How does a small protein hold on to a surface that mixes greasy side chains, exposed backbone and scattered charges? Each asks for different chemistry, and one folded chain has to supply it all in the right places. The surface here belongs to TraW, a bacterial protein of the type-F conjugative transfer system, and the binder is a 76-residue minibinder. All the structures and binding outcomes below come from computation, and none has been measured.

Target sequence: MFSTALAIFSLLISASAWATVSRHLGIVGRTFPIVEPDLLAELRESSLQFEQSREEWLARIKNYQPANLHLLPRAAADRTFLVDMRYVLDRDLTDANGNIIYPKGYSFNPLEYIVLAGGLIVIDGSDPSQVSWFMHSPYSQNRQTKLLLVGGQAADLIEKLQRPAFYLTDDMAKRLRLAAAPALIMRKGDKMQVQEFYVPPAEPGSSNEN

Starting binder: MLDNLDFTFKDSNKKSVLIILSLFWLAHFFGEEAKKEAEKILEKKAKKSAEETAEEFKELLKEFNGDDDDFFSISN

Structure prediction before any mutation:
């Protein structure tokens, strides 16, 4: 029974059906070819009722967020600092035969192995002032700058901004020592420079966002 | 980031291992989904050489990066 259900699910998801689902996610091609794993599991369980609840499926996809979204407060002031990206191994790395490849305590800098042509922008997508700040920045049209979200709905921002957006990982937020949004992160020499920007909140009583 | 990872390669080129670890660091630039897919690649312990694993990582991150963007490359 379960094997048959998995085979039917695979057979019901043809290339054209997959293209349609990907377009409704507001993500084109390889940027988000597979929806978040939790959402994919939900789609798989509900595939037999797809025709009956298409509008509900599209609404759930549009409102999806990771369970462990890393939240950051609005920056209270501009702040700039450098972060060392070096790792120090906390254990031996070994091959399948038990030979040590790198010993515990070995350090390396990922920036020695990766050439970056751009950087990261981190915003709270639920904060209209931060979204506006991004839209008016020189980075809004820079495709070499990746947009990371600490709030809001990625599907909404992808549609509104017509560019990919991703949810910031907890690990990267901690590694960069991010304390607030919005922020710009760029390579500077052998380190990463973090710039957090003060963006004034919307005026109290403003109810019109035109 | 690397603290909770338990991975092993079938055989190893030492430079390829550091490239893999650097690409795993880079996967976080493409959010939680890319991170999770990168972790799945590492879970295939001892099935592939480090060189094969590094190519799989590179292909994964190019998918998340998209065709029109030269955001990253590997240092040579």
């Amino acid at each position: 029974m379960f094997s048959t259900a998995l085979a039917i699910f695979s057979l019901l998801i043809s290339a054209s059906a997959w293209a349609t689902v990907s377009r409704h996610l507001g993500i084109v091609g390889r940027t988000f070819p597979i929806v978040e794993p939790d959402l994919l599991a939900e789609l798989r369980e509900s595939s037999l009722q797809f025709e009956q609840s298409r509008e509900e499926w599209l609404a759930r996809i549009k409102n999806y967020q990771p369970a462990n979204l890393h939240l950051l407060p609005r920056a209270a002031a501009d702040r700039t600092f450098l972060v060392d990206m070096r790792y120090v191994l906390d254990r031996d790395l070994t091959d399948a035969n038990g030979n040590i490849i790198y010993p515990k305590g070995y350090s390396f800098n990922p920036l020695e192995y990766i050439v970056l042509a751009g950087g990261l922008i981190v915003i709270d997508g639920s904060d209209p002032s931060q979204v506006s700040w991004f839209m008016h920045s020189p980075y809004s049209q820079n495709r070499q700058t990746k947009l990371l979200l600490v709030g809001g709905q990625a599907a909404d921002l992808i549609e509104k901004l017509q560019r990919p957006a991703f949810y910031l990982t907890d690990d990267m937020a901690k590694r960069l020592r991010l304390a607030a949004a919005p922020a710009l992160i760029m390579r500077k020499g052998d380190k990463m420079q973090v710039q957090e920007f003060y963006v004034p909140p919307a005026e109290p009583g403003s109810s019109n966002e035109n | 980031m690397l603290d909770n990872l338990d991975f092993t390669f079938k055989d190893s080129n030492k430079k390829s291992v550091l490239i893999i670890l650097s690409l795993f660091w880079l996967a976080h630039f493409f959010g939680e989904e890319a991170k999770k897919e990168a972790e799945k690649i590492l879970e295939k312990k001892a099935k592939k050489s480090a060189e094969e694993t590094a190519e799989e990582f590179k292909e994964l991150l190019k998918e998340f990066n998209g065709d029109d963007d030269d955001f990253f490359s590997i240092s040579n």

The binder begins with a loop, continues through three helices and ends in a tail containing a short strand. Each candidate makes substitutions in the working design, meaning the best so far, and is compared with it. Substitutions always refer to the binder.

What happens with W25E in helix 1, E33W in helix 2 and S75H in the tail?

Prediction: The candidate comes out far behind. W25 lies against target M85, Y87, P110 and L111, whereas glutamate keeps only Y87 and forms a salt bridge with target R175. W33 loses touch with the target, while H75 widens its packing but drops a hydrogen bond to the backbone of target E112. Putting a charge on a greasy patch is a likely cost, though the three changes are not separated.

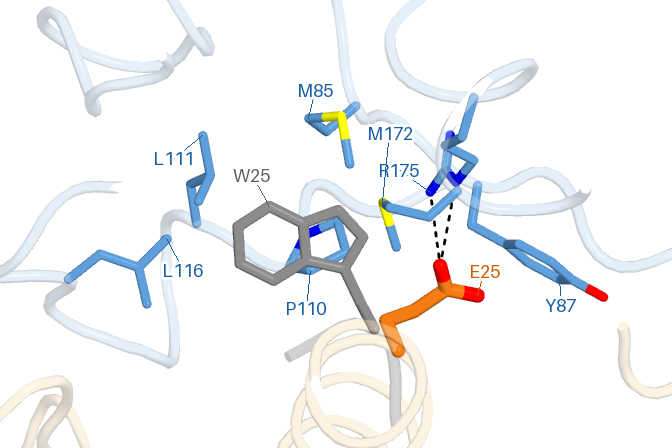
W25E near target M85, Y87, P110, L111 and R175, with the old side chain gray, the new one orange and target residues blue. Here and below, any dashes link polar atoms that lie close in one sampled model; the text counts only contacts that most of the models share.

How do L5K in the opening loop, V17L in helix 1 and D70P in the tail fare?

Prediction: Predicted binding is weaker. Position 5 loses a backbone hydrogen bond with target R91. V17 nestles against target I101 and Y102, but the longer leucine only grazes Y102. Position 70 stays marginal, although proline restricts its backbone. The binder also shifts, so blame is hard to place.

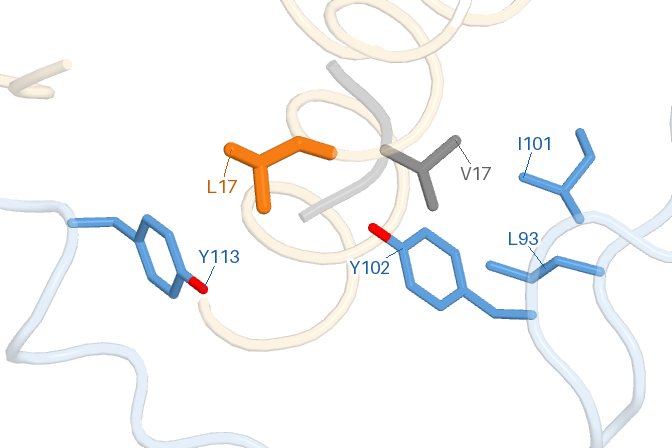
V17L beside target L93, I101 and Y102.

What does F64Y do in helix 3?

Prediction: The candidate comes out about level and is not kept. Phenylalanine brushes target T31 and F166, and tyrosine settles more firmly against F166. Helix 1 loses some packing elsewhere, which may offset that gain.

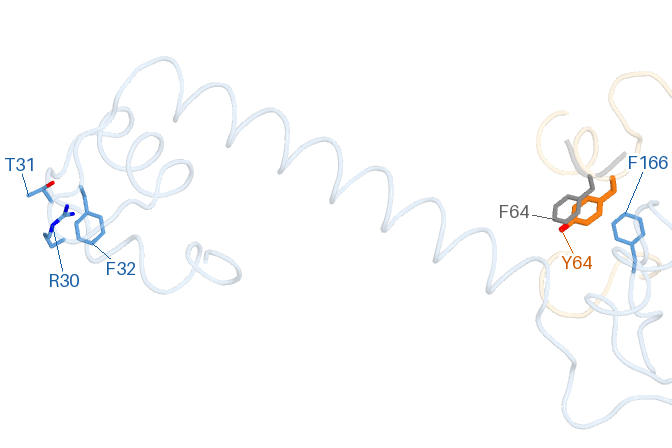
F64Y with target R30, T31, F32 and F166.

What about S12G in the opening loop, A50T in helix 3 and D70G in the tail?

Prediction: This candidate comes out ahead and becomes the working design. Position 12 loosens its contact with target I101, position 50 stays clear of the target, and position 70 still skims target A117 and Q144. Nearby, binder F9 gains packing on I101 and binder F71 on target L120. Glycines may let the loops settle more comfortably, but no single substitution can take the credit.

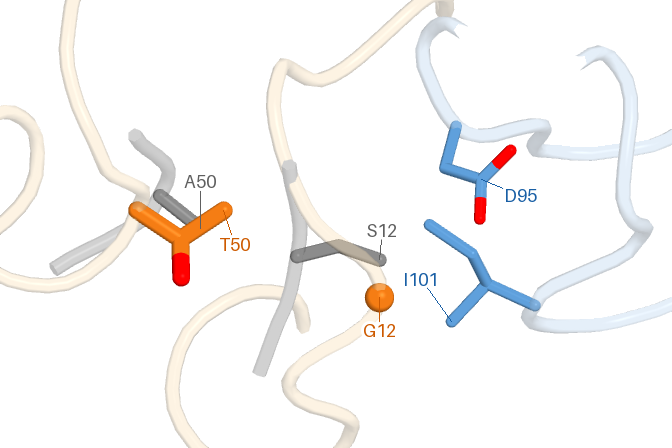
S12G and A50T, with target D95 and I101.

What is the effect of L21G in helix 1?

Prediction: It is computed to be highly unfavorable. Leucine rests on target F108, and with glycine the binder has no reliable placement. Glycine both removes a hydrophobic side chain and tends to destabilize helices, and either effect could contribute.

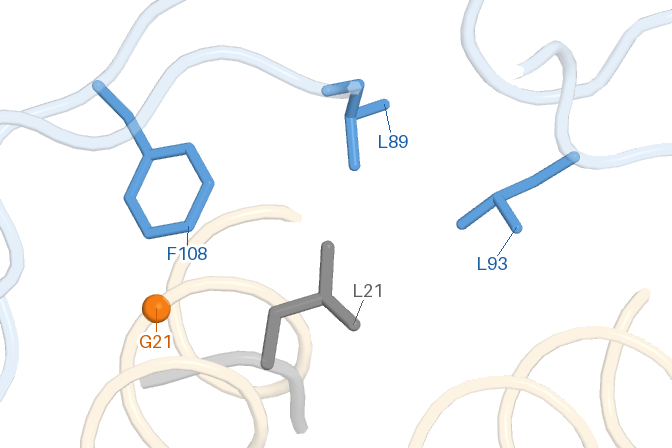
L21G near target L89, L93 and F108.

How does the binder respond to F9Y in the opening loop, L60Y in helix 3 and D69A in the tail?

Prediction: It falls behind. Y9 preserves the backbone hydrogen bonds with target T94 and A96 and the packing on I101, and position 60 has no lasting contact either way. Alanine at 69 gives up a salt bridge with target K146, and binder N65 loses its hydrogen bond to that lysine. Those polar losses are the most visible explanation, though not a proven one.

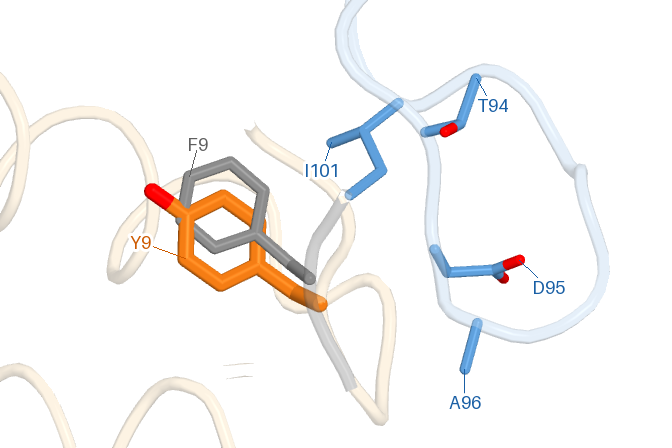
F9Y alongside target T94, D95, A96 and I101.

What happens when helix 1 takes S22W?

Prediction: Predicted binding is far weaker. The small serine sits against target P110 and I114, and the tryptophan version cannot be placed with confidence. There is probably too little room for a large ring system between the helix and the target.

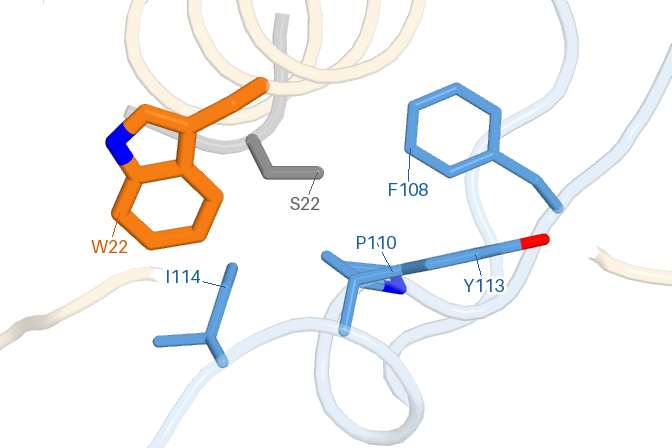
S22W among target F108, P110, Y113 and I114.

Does D11E in the opening loop make a difference?

Prediction: The result is essentially unchanged, and D11 stays. Aspartate only skirts target D95 and I101, and glutamate makes no persistent contact. Keeping the same charge at the rim of the interface seems to matter little.

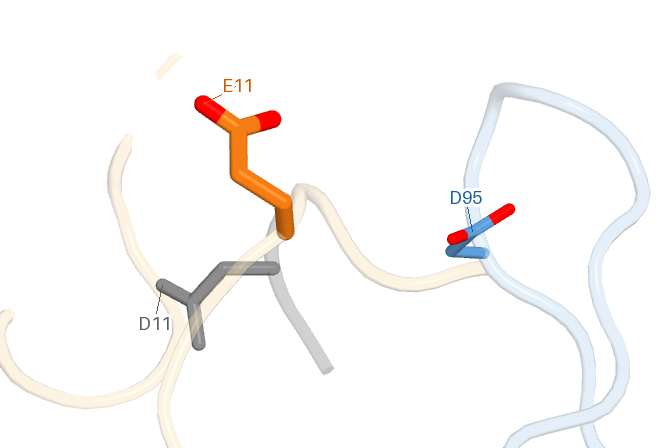
D11E near target D95.

How do F7S and F9K in the opening loop combine with F29W in helix 1?

Prediction: Together they are computed to be strongly unfavorable. Position 7 loses its packing on target L93, and position 9 loses both I101 and its backbone pairing with T94 and A96. W29 adds target L116 and M192 to the L120 and M172 that phenylalanine touches, and the binder moves. Stripping the loop of its aromatic rings plausibly outweighs anything the tryptophan offers.

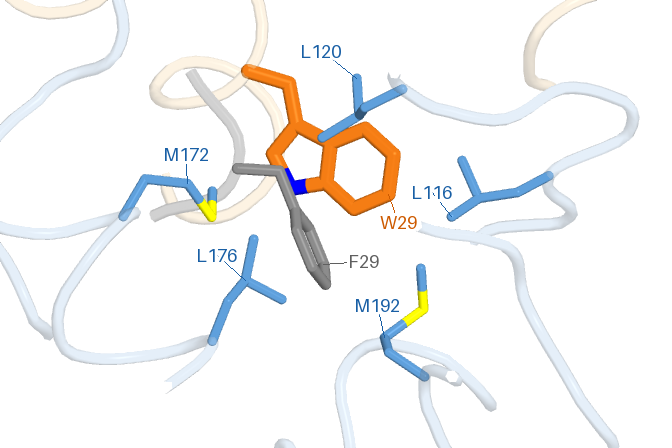
F29W with target L116, L120, M172, L176 and M192.

What follows from L21Q in helix 1, with F72Y and S73G in the strand?

Prediction: The candidate trails by a wide margin, with no trustworthy bound arrangement. In the working design, L21 meets target F108, F72 lightly touches target I114 to L116, and S73 pairs backbones with target V115. Glutamine suits helices, so this result and L21G both fit a need for hydrophobic bulk at 21. However, glycine could also be loosening the strand.

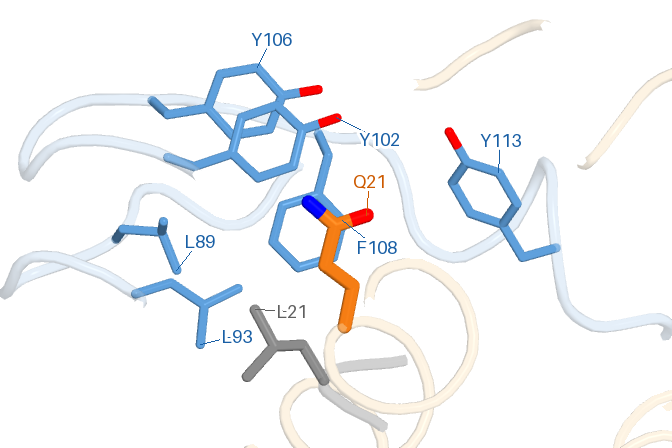
L21Q facing target L89, L93, Y102, Y106 and F108.

Where do H28N in helix 1 and F71I and F72W in the tail leave the design?

Prediction: They leave it behind the working design. Position 28 trades packing on target M172 for a backbone hydrogen bond with T169. Isoleucine at 71 keeps the backbone bond to target A117 but loses L116 and G119, while W72 picks up L116. The neighboring ring may not make up for a smaller side chain at 71.

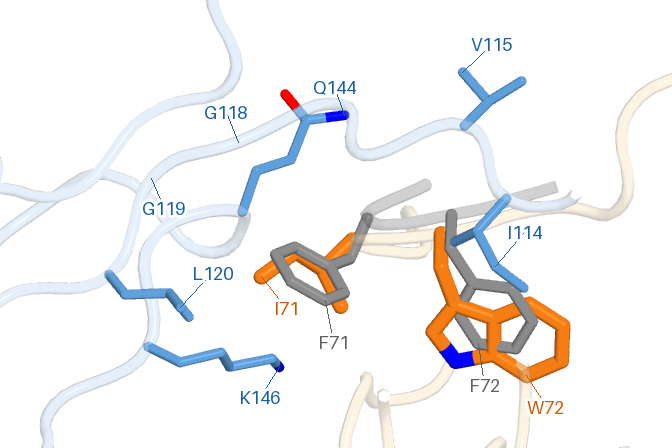
F71I and F72W near target V115, G118, G119, L120 and K146.

What about K10V in the opening loop, with F71V and S75F in the tail?

Prediction: Binding is predicted to be much weaker. Position 10 remains peripheral. V71 still bonds to the backbone of target A117 and touches Q144 and K146, but misses L116, G118, G119 and L120. F75 leans on target V115 and loses serine's backbone pairing with Y113. The tail seems to suffer at both spots.

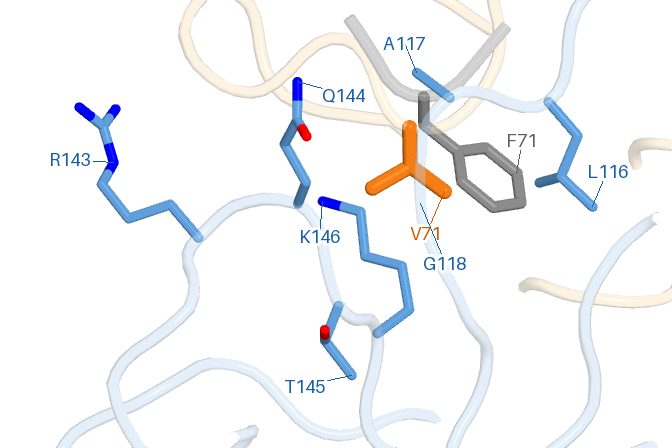
F71V with target L116, A117, G118, Q144 and K146.

What does K45A do in helix 2?

Prediction: It is computed to be favorable and joins the working design. Neither lysine nor alanine has a steady contact with the target. The binder repositions and even sheds some contacts, so the interface does not explain the gain. Alanine's preference for helices might help the binder's own fold.

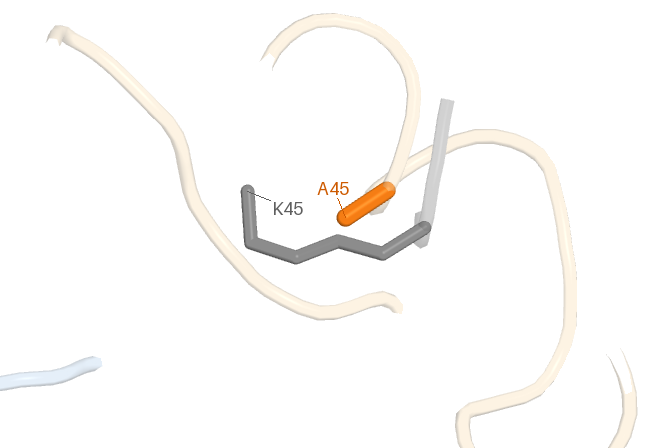
K45A, with no target residue close enough to be drawn.

How do F30V in helix 1 and F71I and S75L in the tail perform?

Prediction: They come out well behind, by a large margin. Position 30 exchanges packing on target F166 for a backbone hydrogen bond with K146. I71 loses target L116 and L120, though it adds a backbone bond to G118. L75 gains packing on target I114 and V115 but drops the hydrogen bond to E112. The binder shifts, and the loss of two aromatic rings is a plausible cause of the decline.

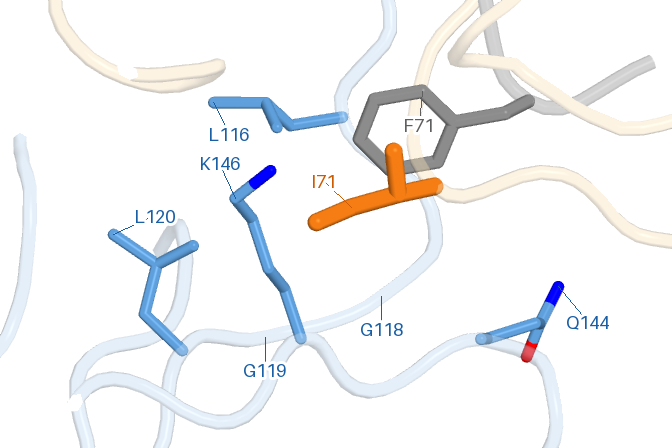
F71I near target L116, G118, L120 and K146, with the old binder laid onto the new pose.

What comes of K14E and V17F in helix 1, plus E63D in helix 3?

Prediction: The combination is computed to be unfavorable. K14 and V17 each touch both target I101 and Y102, but E14 retains only Y102 and F17 only I101. D63 loses glutamate's faint contacts with target R30 and R44, and the binder moves. As with V17L, a larger residue at 17 covers this patch less well, though neither is tested alone.

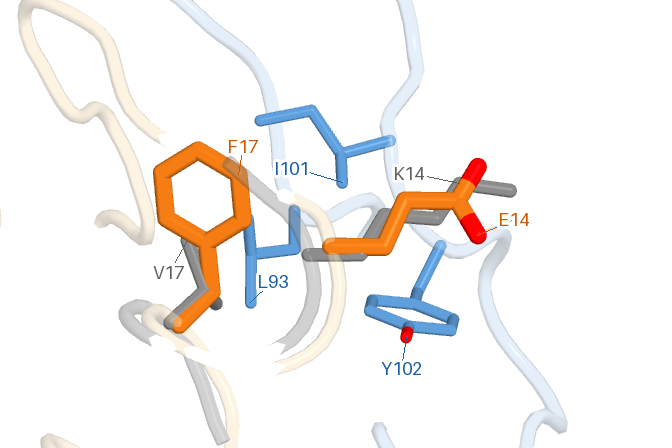
K14E and V17F beside target L93, I101 and Y102.

How does F29Q in helix 1 compare?

Prediction: Predicted binding weakens. Phenylalanine reaches target L120 and M172, while glutamine keeps only M172 and the binder shifts. A polar amide is probably a poor match for this hydrophobic hollow, even though binder W25 and L26 gain packing on target I114.

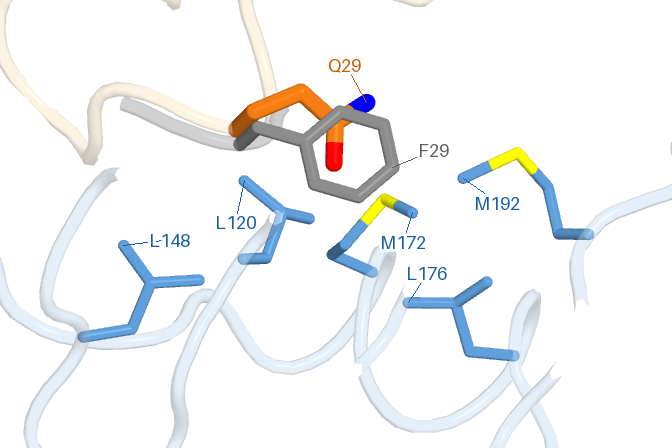
F29Q among target L120, L148, M172, L176 and M192.

What happens with S22M in helix 1, E32W in helix 2 and I74W in the strand?

Prediction: The candidate lands far behind. M22 keeps target P110 and adds F108 and Y113, but loses I114. W32 gives up a slight contact with target T169, and W74 packs against Y113. As the binder shifts, its L18, L23 and W25 lose contact with target Y102, I114 and L111, respectively. Crowding at 22 would agree with S22W, although the other substitutions may contribute.

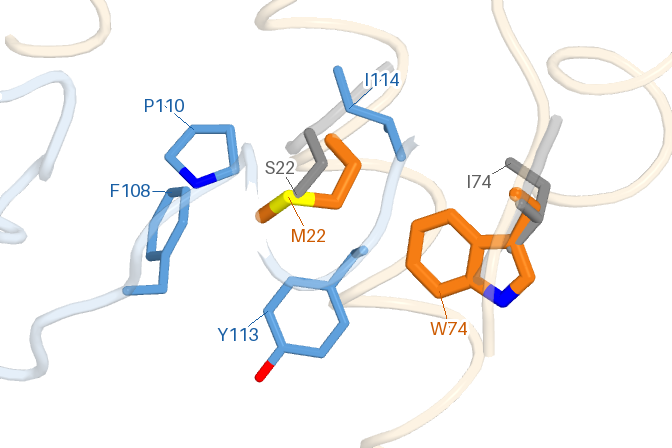
S22M and I74W with target F108, P110, Y113 and I114.

The best design overall carries S12G, K45A, A50T and D70G. Its predicted binding is far stronger than the starting binder's, and its interface is modelled with confidence.

Final binder: MLDNLDFTFKDGNKKSVLIILSLFWLAHFFGEEAKKEAEKILEKAAKKSTEETAEEFKELLKEFNGDDDGFFSISN

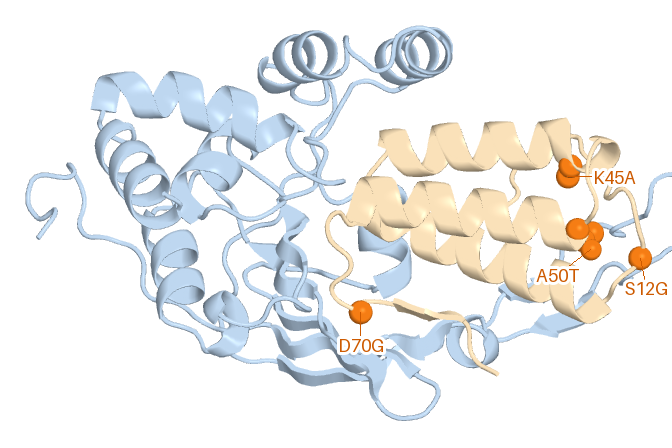
The final complex, with the target pale blue, the binder pale orange and side chains that differ from the start as orange spheres.

For this target, the predictions favor a hydrophobic face on binder helix 1. The clearest evidence, from single substitutions, supports leucine at 21 against target F108, a small residue at 22 beside P110 and I114, and a hydrophobic ring at 29 against L120 and M172. Combined substitutions suggest also keeping W25 on target M85, P110 and L111, F30 on F166, and K14 and a compact V17 on I101 and Y102.

On either side of that helix, the predictions favor backbone pairing backed by suitable side chains. Binder F9 pairs with target T94 and A96, while F7 covers L93. In the tail, binder F71, S73 and S75 pair with target A117, V115 and Y113, with the ring of F71 reaching L116 and L120. Binder D69 and N65 provide polar partners for target K146.

The changes to avoid, by these predictions, are polar residues or glycine at the hydrophobic anchors, bulk at 22 and, more tentatively, smaller branched residues at 71 or larger ones at 75. The computed gains come from loop glycines and helix positions away from the target, with the central side chains left intact.